# Fitting a nanobody to a peptidase domain

A lone tryptophan lies at one end of this binding site, which also includes hydrophobic strands and an acidic loop. The target is a peptidase S24/S26A/S26B/S26C domain-containing protein from Comamonadaceae.

Target sequence: MVMIPTTVPVNRYTFALRVQGDSMEPRFTEGMLLIVEPELDPQPGDYVIVKNGSEETTFKQLIKDGADWYLKPLNPRYPIRALGKDTIVGVVRGVTEQFR

Starting nanobody: QVKLQESGGGLVQPGGSLRLSCASSVPTSSLIRMGWYRQAPGKQRELVAGIVSLGMPVYADSVKGRFTISRDDAKNTVFLQMNSLTTEDTAVYYCNALERLLVGRQEYWGQGTQVTVSS

Here is the predicted structure of the unmutated complex.
Amino acid sequence: MVMIPTTVPVNRYTFALRVQGDSMEPRFTEGMLLIVEPELDPQPGDYVIVKNGSEETTFKQLIKDGADWYLKPLNPRYPIRALGKDTIVGVVRGVTEQFR
Amino acid sequence: QVKLQESGGGLVQPGGSLRLSCASSVPTSSLIRMGWYRQAPGKQRELVAGIVSLGMPVYADSVKGRFTISRDDAKNTVFLQMNSLTTEDTAVYYCNALERLLVGRQEYWGQGTQVTVSS
């Protein structure tokens, strides 16, 4: 079990995930620990964990443009994609770095 | 509409085991969480166990070590294995699921299944 910092609100479904890959660089680098809240309603600009129909997960920024929703990587080498039918698993509430 | 159908309840002696199942009419992989709540007479409904879409479980303190929640997405079913039952586990057990819509969310409940632990 990963300990969650006391400055991040938690409830009984809050969980942690490690960043994989570089699509959210420079702000989020591989190995950082994300604190994810599944029961928070996502808002435009939030960082979200999303699961597609193939059970693959991705970490992106949620963007609204008019009536449409998109998933934006912070690393500009990666494309913006429509949210489509993907499931937002939770909202990232915080991030921690572990130097050891 | 999402429909949740519980099964596996019944009468069991103290120390016994039961396995509850909750079948979902939609893919369980598309729900952000599913779980089991219970309500004994005169008490508030309480969370027993839940599982988020990524597979991480949560448990009430009163059932940790005795109950195990699991999900089988191929069968669109969530299970609750209940071991070492006591009379304090007697309640109606409800399956619950949360579907997030982009605007708001929708919660679904099953009809409930009675679990009675009695000698």

All structures and binding effects here are computed, not measured. Numbering is sequential along each chain, rather than by an antibody scheme. Mutations are always in the nanobody, and each mutant is built on and compared with the baseline, the best design so far.

## 1. L102I+R105K

In CDR3, L102 rests on target W69 and R105 hydrogen-bonds to the backbone of target E39. What do two conservative swaps do?

The mutant is predicted to bind better and becomes the baseline. Both contacts survive, and K105 adds a salt bridge to target D41, a plausible source of the gain.

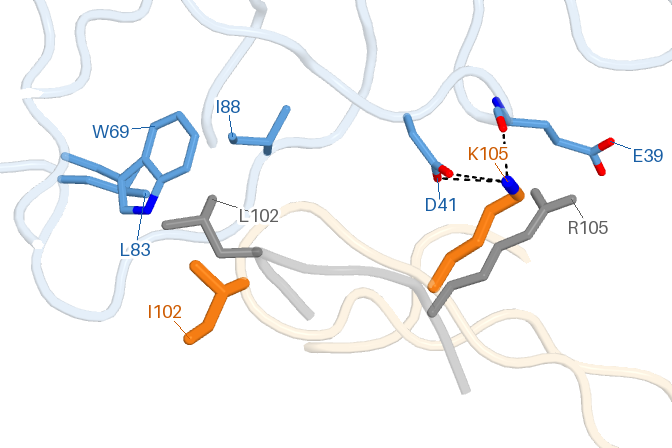
R105K and L102I near target E39, D41 and W69, with old side chains gray, new ones orange and target residues blue. Only one of the repeated predictions is pictured each time, with dashes for its possible hydrogen bonds; the discussion ignores those that don't recur across predictions.

## 2. G50Y+S53A

In CDR2, G50 grazes target Y13, while S53 touches target V89 and makes a backbone hydrogen bond with target K51. What if one grows and the other shrinks?

This is a far poorer predicted binder, with no reliable placement on the target. Tyrosine may not fit where glycine sat.

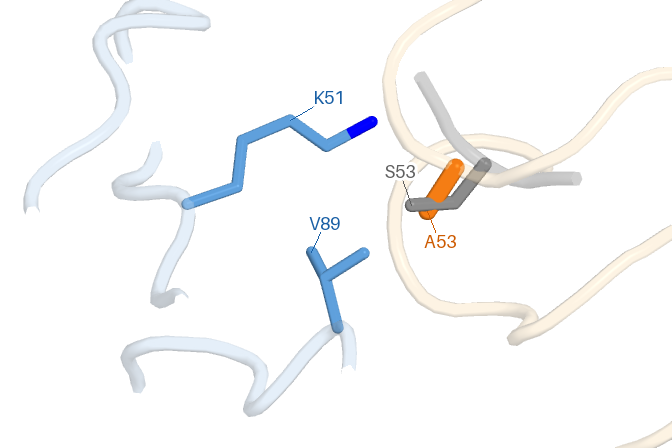
S53A beside target K51 and V89.

## 3. R33V+R100F

R33 in CDR1 touches target Y13 and pairs with target E39. R100 in CDR3 bonds to the backbone of target P38 and I88 and pairs with target D41. How do hydrophobic replacements fare?

The mutant is predicted to bind far worse, and its position is uncertain. Neither newcomer can form salt bridges or side-chain hydrogen bonds, which may be the cost.

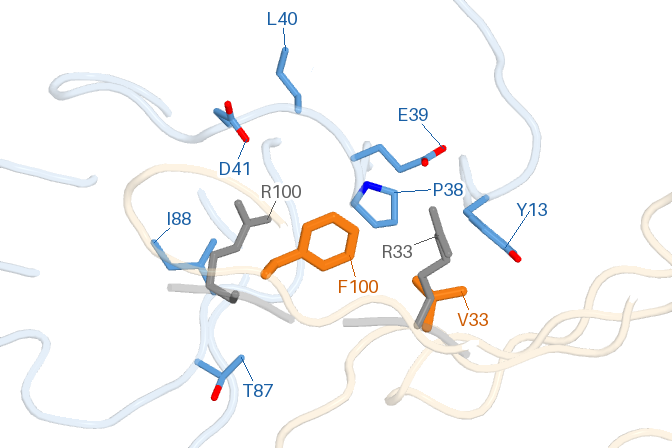
R100F and R33V near target Y13, E39 and D41.

## 4. S29F+I32V+S53T+I102V

S29 in CDR1 and S53 both make backbone hydrogen bonds with target K51, while I32 and I102 lie against target P38 and W69, respectively. What comes of enlarging the serines and trimming the isoleucines?

The result is a poorer predicted binder. Without a dependable model of the complex, the cause stays open.

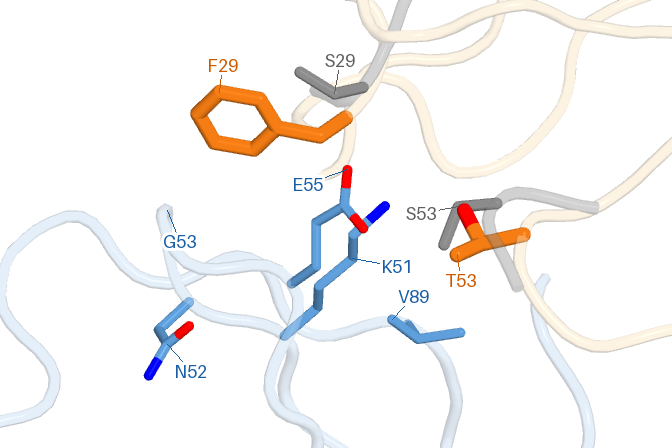
S29F and S53T near target K51, E55 and V89.

## 5. S29G+R33K+V52I+R100K

S29 bonds to target K51, V52 in CDR2 touches target Y13 and F15, and R33 and R100 pair with target E39 and D41. How does a mutant that preserves charge behave?

It is predicted to bind far worse and finds no convincing orientation. Lysine may be unable to reproduce the branching hydrogen bonds of R100, though the other mutations could also matter.

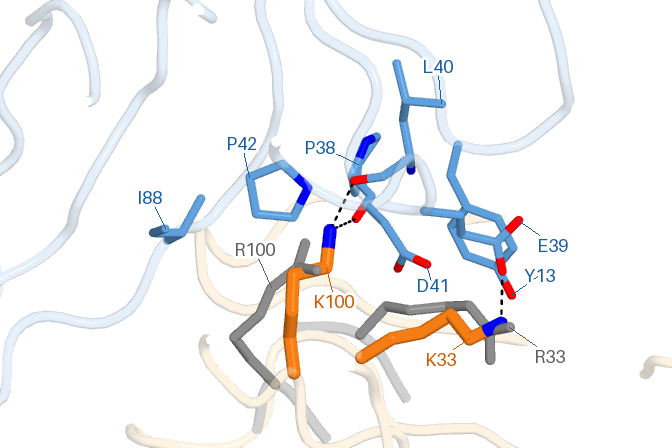
R100K and R33K near target Y13, E39 and D41.

## 6. G50S+V103L

G50 hardly reaches target Y13, and V103 in CDR3 sits against target P42 and W69. What does a little extra bulk do?

The mutant is predicted to bind worse. Its placement is unresolved, so crowding at either position is only a guess.

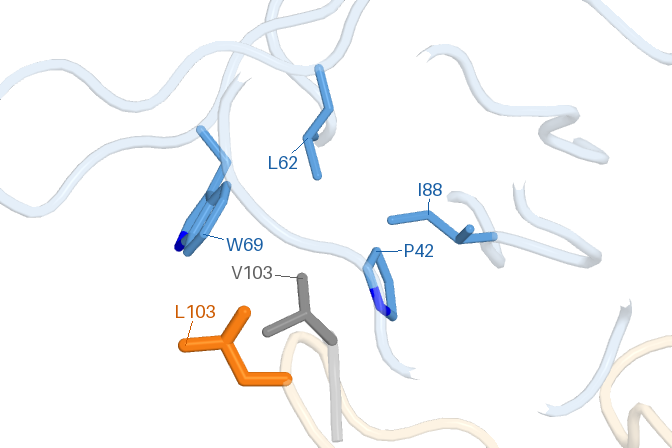
V103L beside target P42 and W69.

## 7. R33P+L54K

R33 contacts target Y13 and E39, while L54 in CDR2 nestles among target F15, L17, T57 and V89. What follows from a proline and a lysine here?

A far poorer predicted binder results, with no trustworthy binding geometry. Lysine would bring charge into a largely hydrophobic patch, and proline may distort the nanobody's backbone.

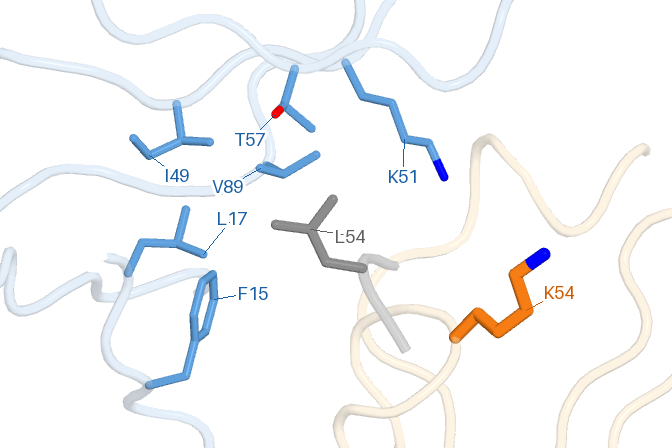
L54K, overlaid on the baseline's pose, among target F15, L17, T57 and V89.

## 8. R33A+M56Q

R33 still pairs with target E39 and touches target Y13, and M56 in CDR2 leans on target F15. What happens when the first becomes small and the second polar?

The mutant is predicted to bind better and is carried forward. A33 keeps the Y13 contact without the salt bridge, and Q56 makes no lasting contact. Nanobody Y37 and E107 now engage target R12 through a hydrogen bond and a salt bridge. Removing R33 may make that positive residue easier to approach.

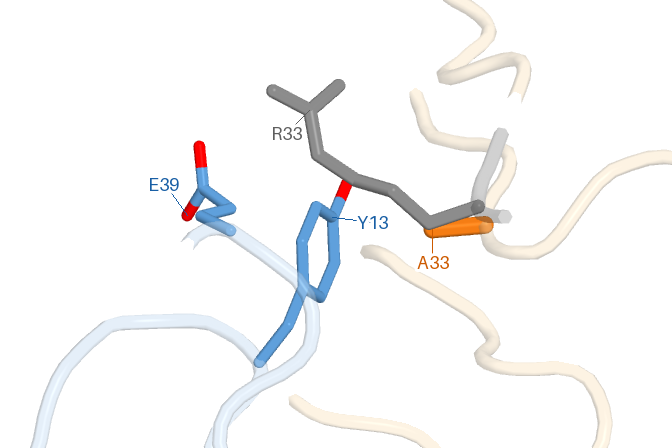
R33A beside target Y13 and E39.

## 9. G104R

G104 in CDR3 only brushes target D41. What does an arginine do here?

It gives a better predicted binder and the next baseline. R104 itself barely reaches D41, so the effect is probably indirect. Nanobody L98 gains contact with target Y13 and E39, and R100 bonds to the backbone of target L40, although K105 loses its bonds to E39 and D41.

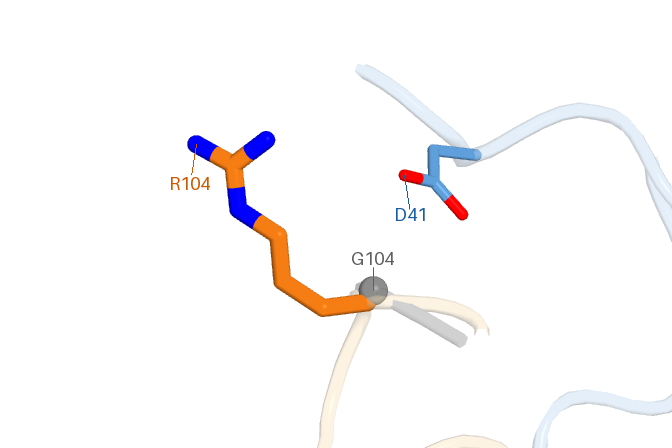
G104R beside target D41.

## 10. S53L+P57T+N96T+Q106G

S53 now just skims target K51 and V89, and N96 in CDR3 skims target R12 and Y13. P57 in CDR2 and Q106 in CDR3 have no stable contacts. What does changing this fringe do?

The mutant is predicted to bind better, and all four mutations stay. L53 lies against K51, while the other three remain peripheral. Nanobody V52 and Q56 gain contact with target F15. Improved CDR2 packing may help, but no mutation can take sole credit.

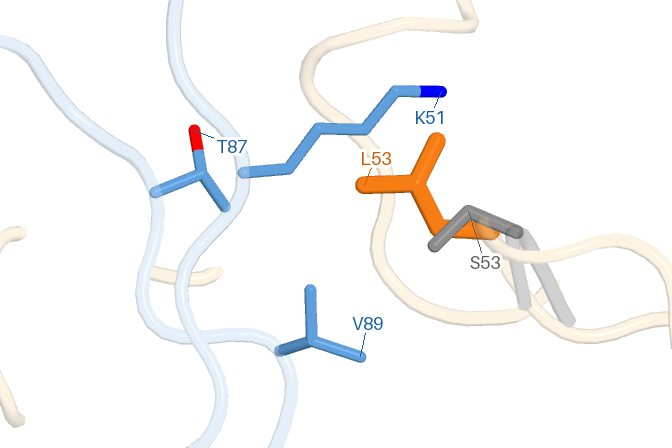
S53L near target K51, T87 and V89.

## 11. A33V+R100N

A33 touches target Y13. R100 bonds to the backbone of target P38, L40 and I88 and pairs with target D41. How do valine and asparagine compare?

They make a far poorer predicted binder. V33 adds contact with P38, but N100 keeps only the bonds to P38 and L40. Arginine's reach and charge both seem to matter.

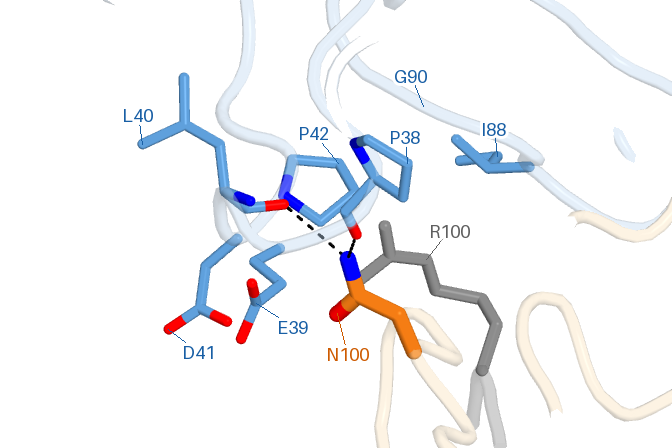
R100N near target P38, L40, D41 and I88.

## 12. I32V

I32 rests on target P38. What does removing one carbon do?

The mutant is predicted to bind worse. V32 touches target V89 as well as P38, but nanobody R100 shifts toward target E39 and loses its bonds to target P38, L40 and D41. Isoleucine may help hold that arginine in position.

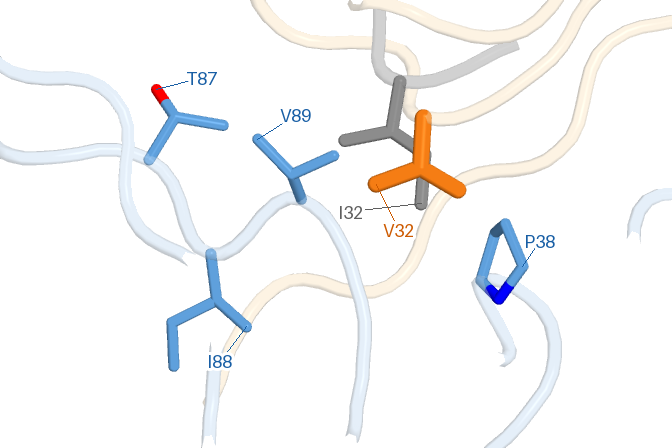
I32V near target P38 and V89.

## 13. L53E+V103L

L53 lies along target K51, and V103 against target P42 and W69. What do an acid and a longer hydrophobic side chain bring?

The pair is predicted to bind far worse. L103 keeps the same partners. E53 forms a salt bridge with K51 but also approaches target E55, and that repulsion may offset the attraction.

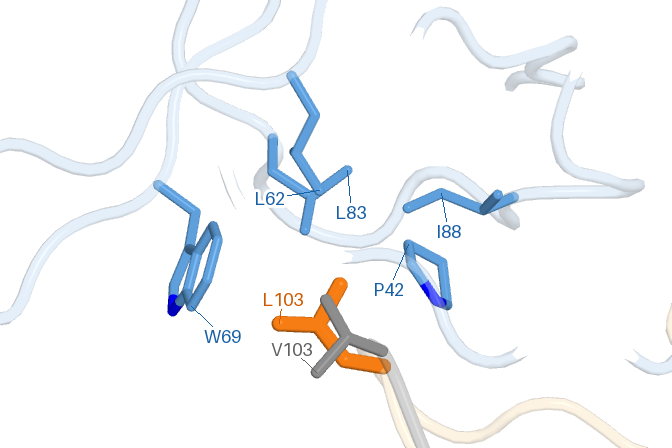
V103L near target P42, L62 and W69.

## 14. A33M+L53E+V103W+K105Y

A33 touches target Y13, L53 target K51, and V103 target P42 and W69. K105 once again engages target E39 and D41. How does the interface respond to three larger residues and an acid?

This mutant is a far poorer predicted binder and has no well-defined placement. Crowding and the loss of positive charge near the acidic loop are both possible causes.

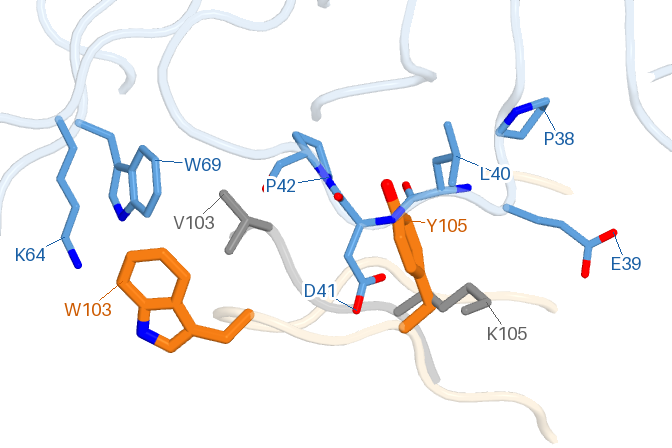
K105Y and V103W, overlaid on the baseline's pose, near target E39, D41, P42 and W69.

## 15. V52A+Q56L

V52 contacts target Y13 and F15, and Q56 also touches F15. What if hydrophobic bulk moves from one position to the other?

The mutant is predicted to bind far worse. L56 still meets F15, but A52 leaves it and scarcely reaches Y13, suggesting a gap beside the rings. Nanobody K105 also loses its salt bridge to target D41.

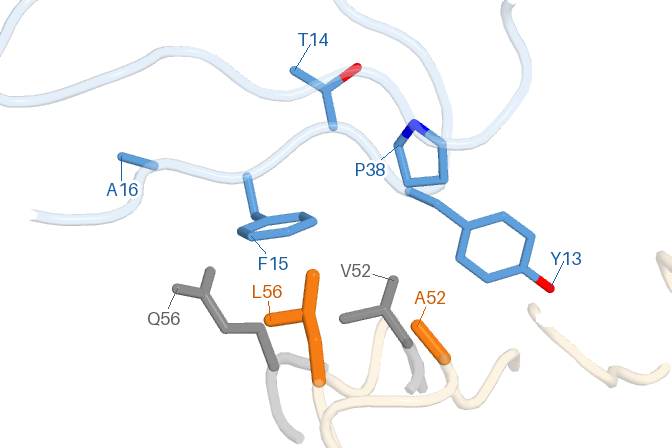
Q56L and V52A beside target Y13 and F15.

## 16. L54I+E107F

L54 sits on target F15 and V89, while E107 in CDR3 pairs with target R12. What do an isomer and an aromatic ring change?

The outcome is a far poorer predicted binder. I54 keeps its partners and adds target L17, whereas F107 merely grazes target Y13. The lost salt bridge is the likelier cause.

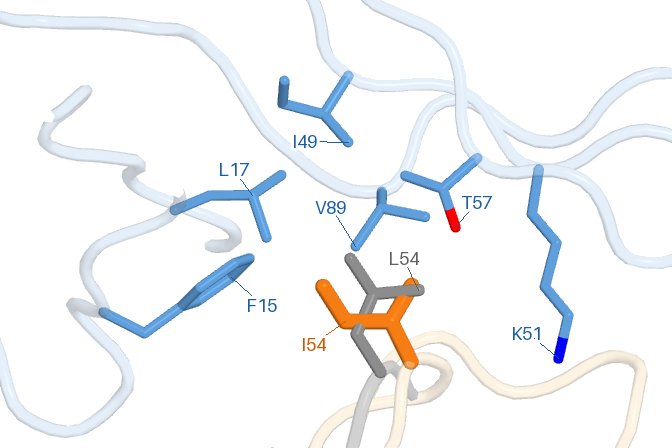
L54I among target F15, L17 and V89.

## 17. I32V+I51T

I32 lies on target P38, and I51 in CDR2 is at the edge of target Y13. How does shortening both play out?

The mutant is predicted to bind worse. Both positions keep their partners, but nanobody R100 again trades backbone bonds to target P38 and L40 for one to target E39. I32V alone may account for this.

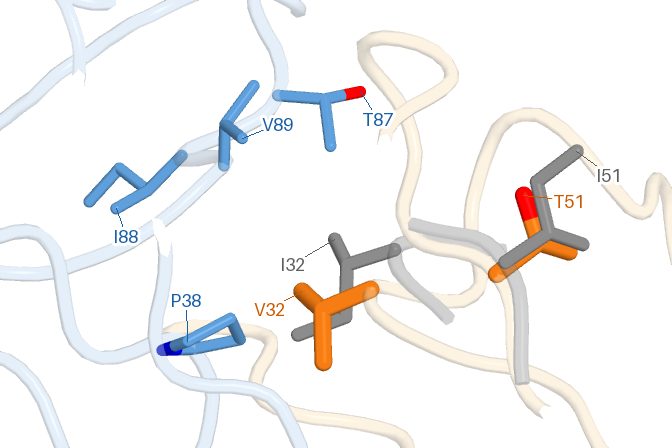
I32V and I51T, with target P38, I88 and V89.

## What this target wants

The best design is mutant 10, a far better predicted binder than the start, with a confidently modelled interface. It carries R33A+S53L+M56Q+P57T+N96T+L102I+G104R+R105K+Q106G.

Final nanobody: QVKLQESGGGLVQPGGSLRLSCASSVPTSSLIAMGWYRQAPGKQRELVAGIVLLGQTVYADSVKGRFTISRDDAKNTVFLQMNSLTTEDTAVYYCTALERLIVRKGEYWGQGTQVTVSS

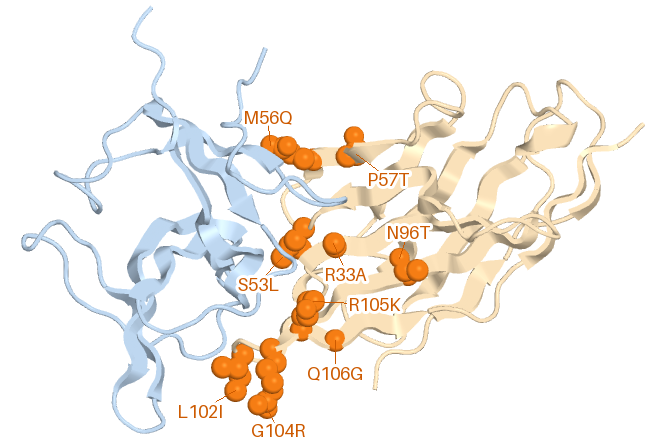
The final complex, with the target pale blue, the nanobody pale orange and mutated side chains as orange spheres.

The predictions favor positive charge along the target's acidic loop. Nanobody R100 is central, bonding to backbone groups and target D41, with K105 alongside and I32 apparently steadying it. Every mutant replacing R100 is a far poorer predicted binder, though each also changes position 33. Arginine is preferred to glycine at nanobody position 104, despite little direct contact.

They also favor moderate-sized hydrophobic side chains: nanobody V52 and L54 around target Y13, F15 and V89, L53 along target K51, and I102 and V103 on target W69. A small residue at nanobody position 33 goes with Y37 and an acidic E107 engaging target R12.

The changes to avoid, mostly judged from combined mutations, are extra bulk at nanobody positions 50 and 103, shorter side chains at 32 and 52, charge at 53 or 54, and loss of the acid at 107.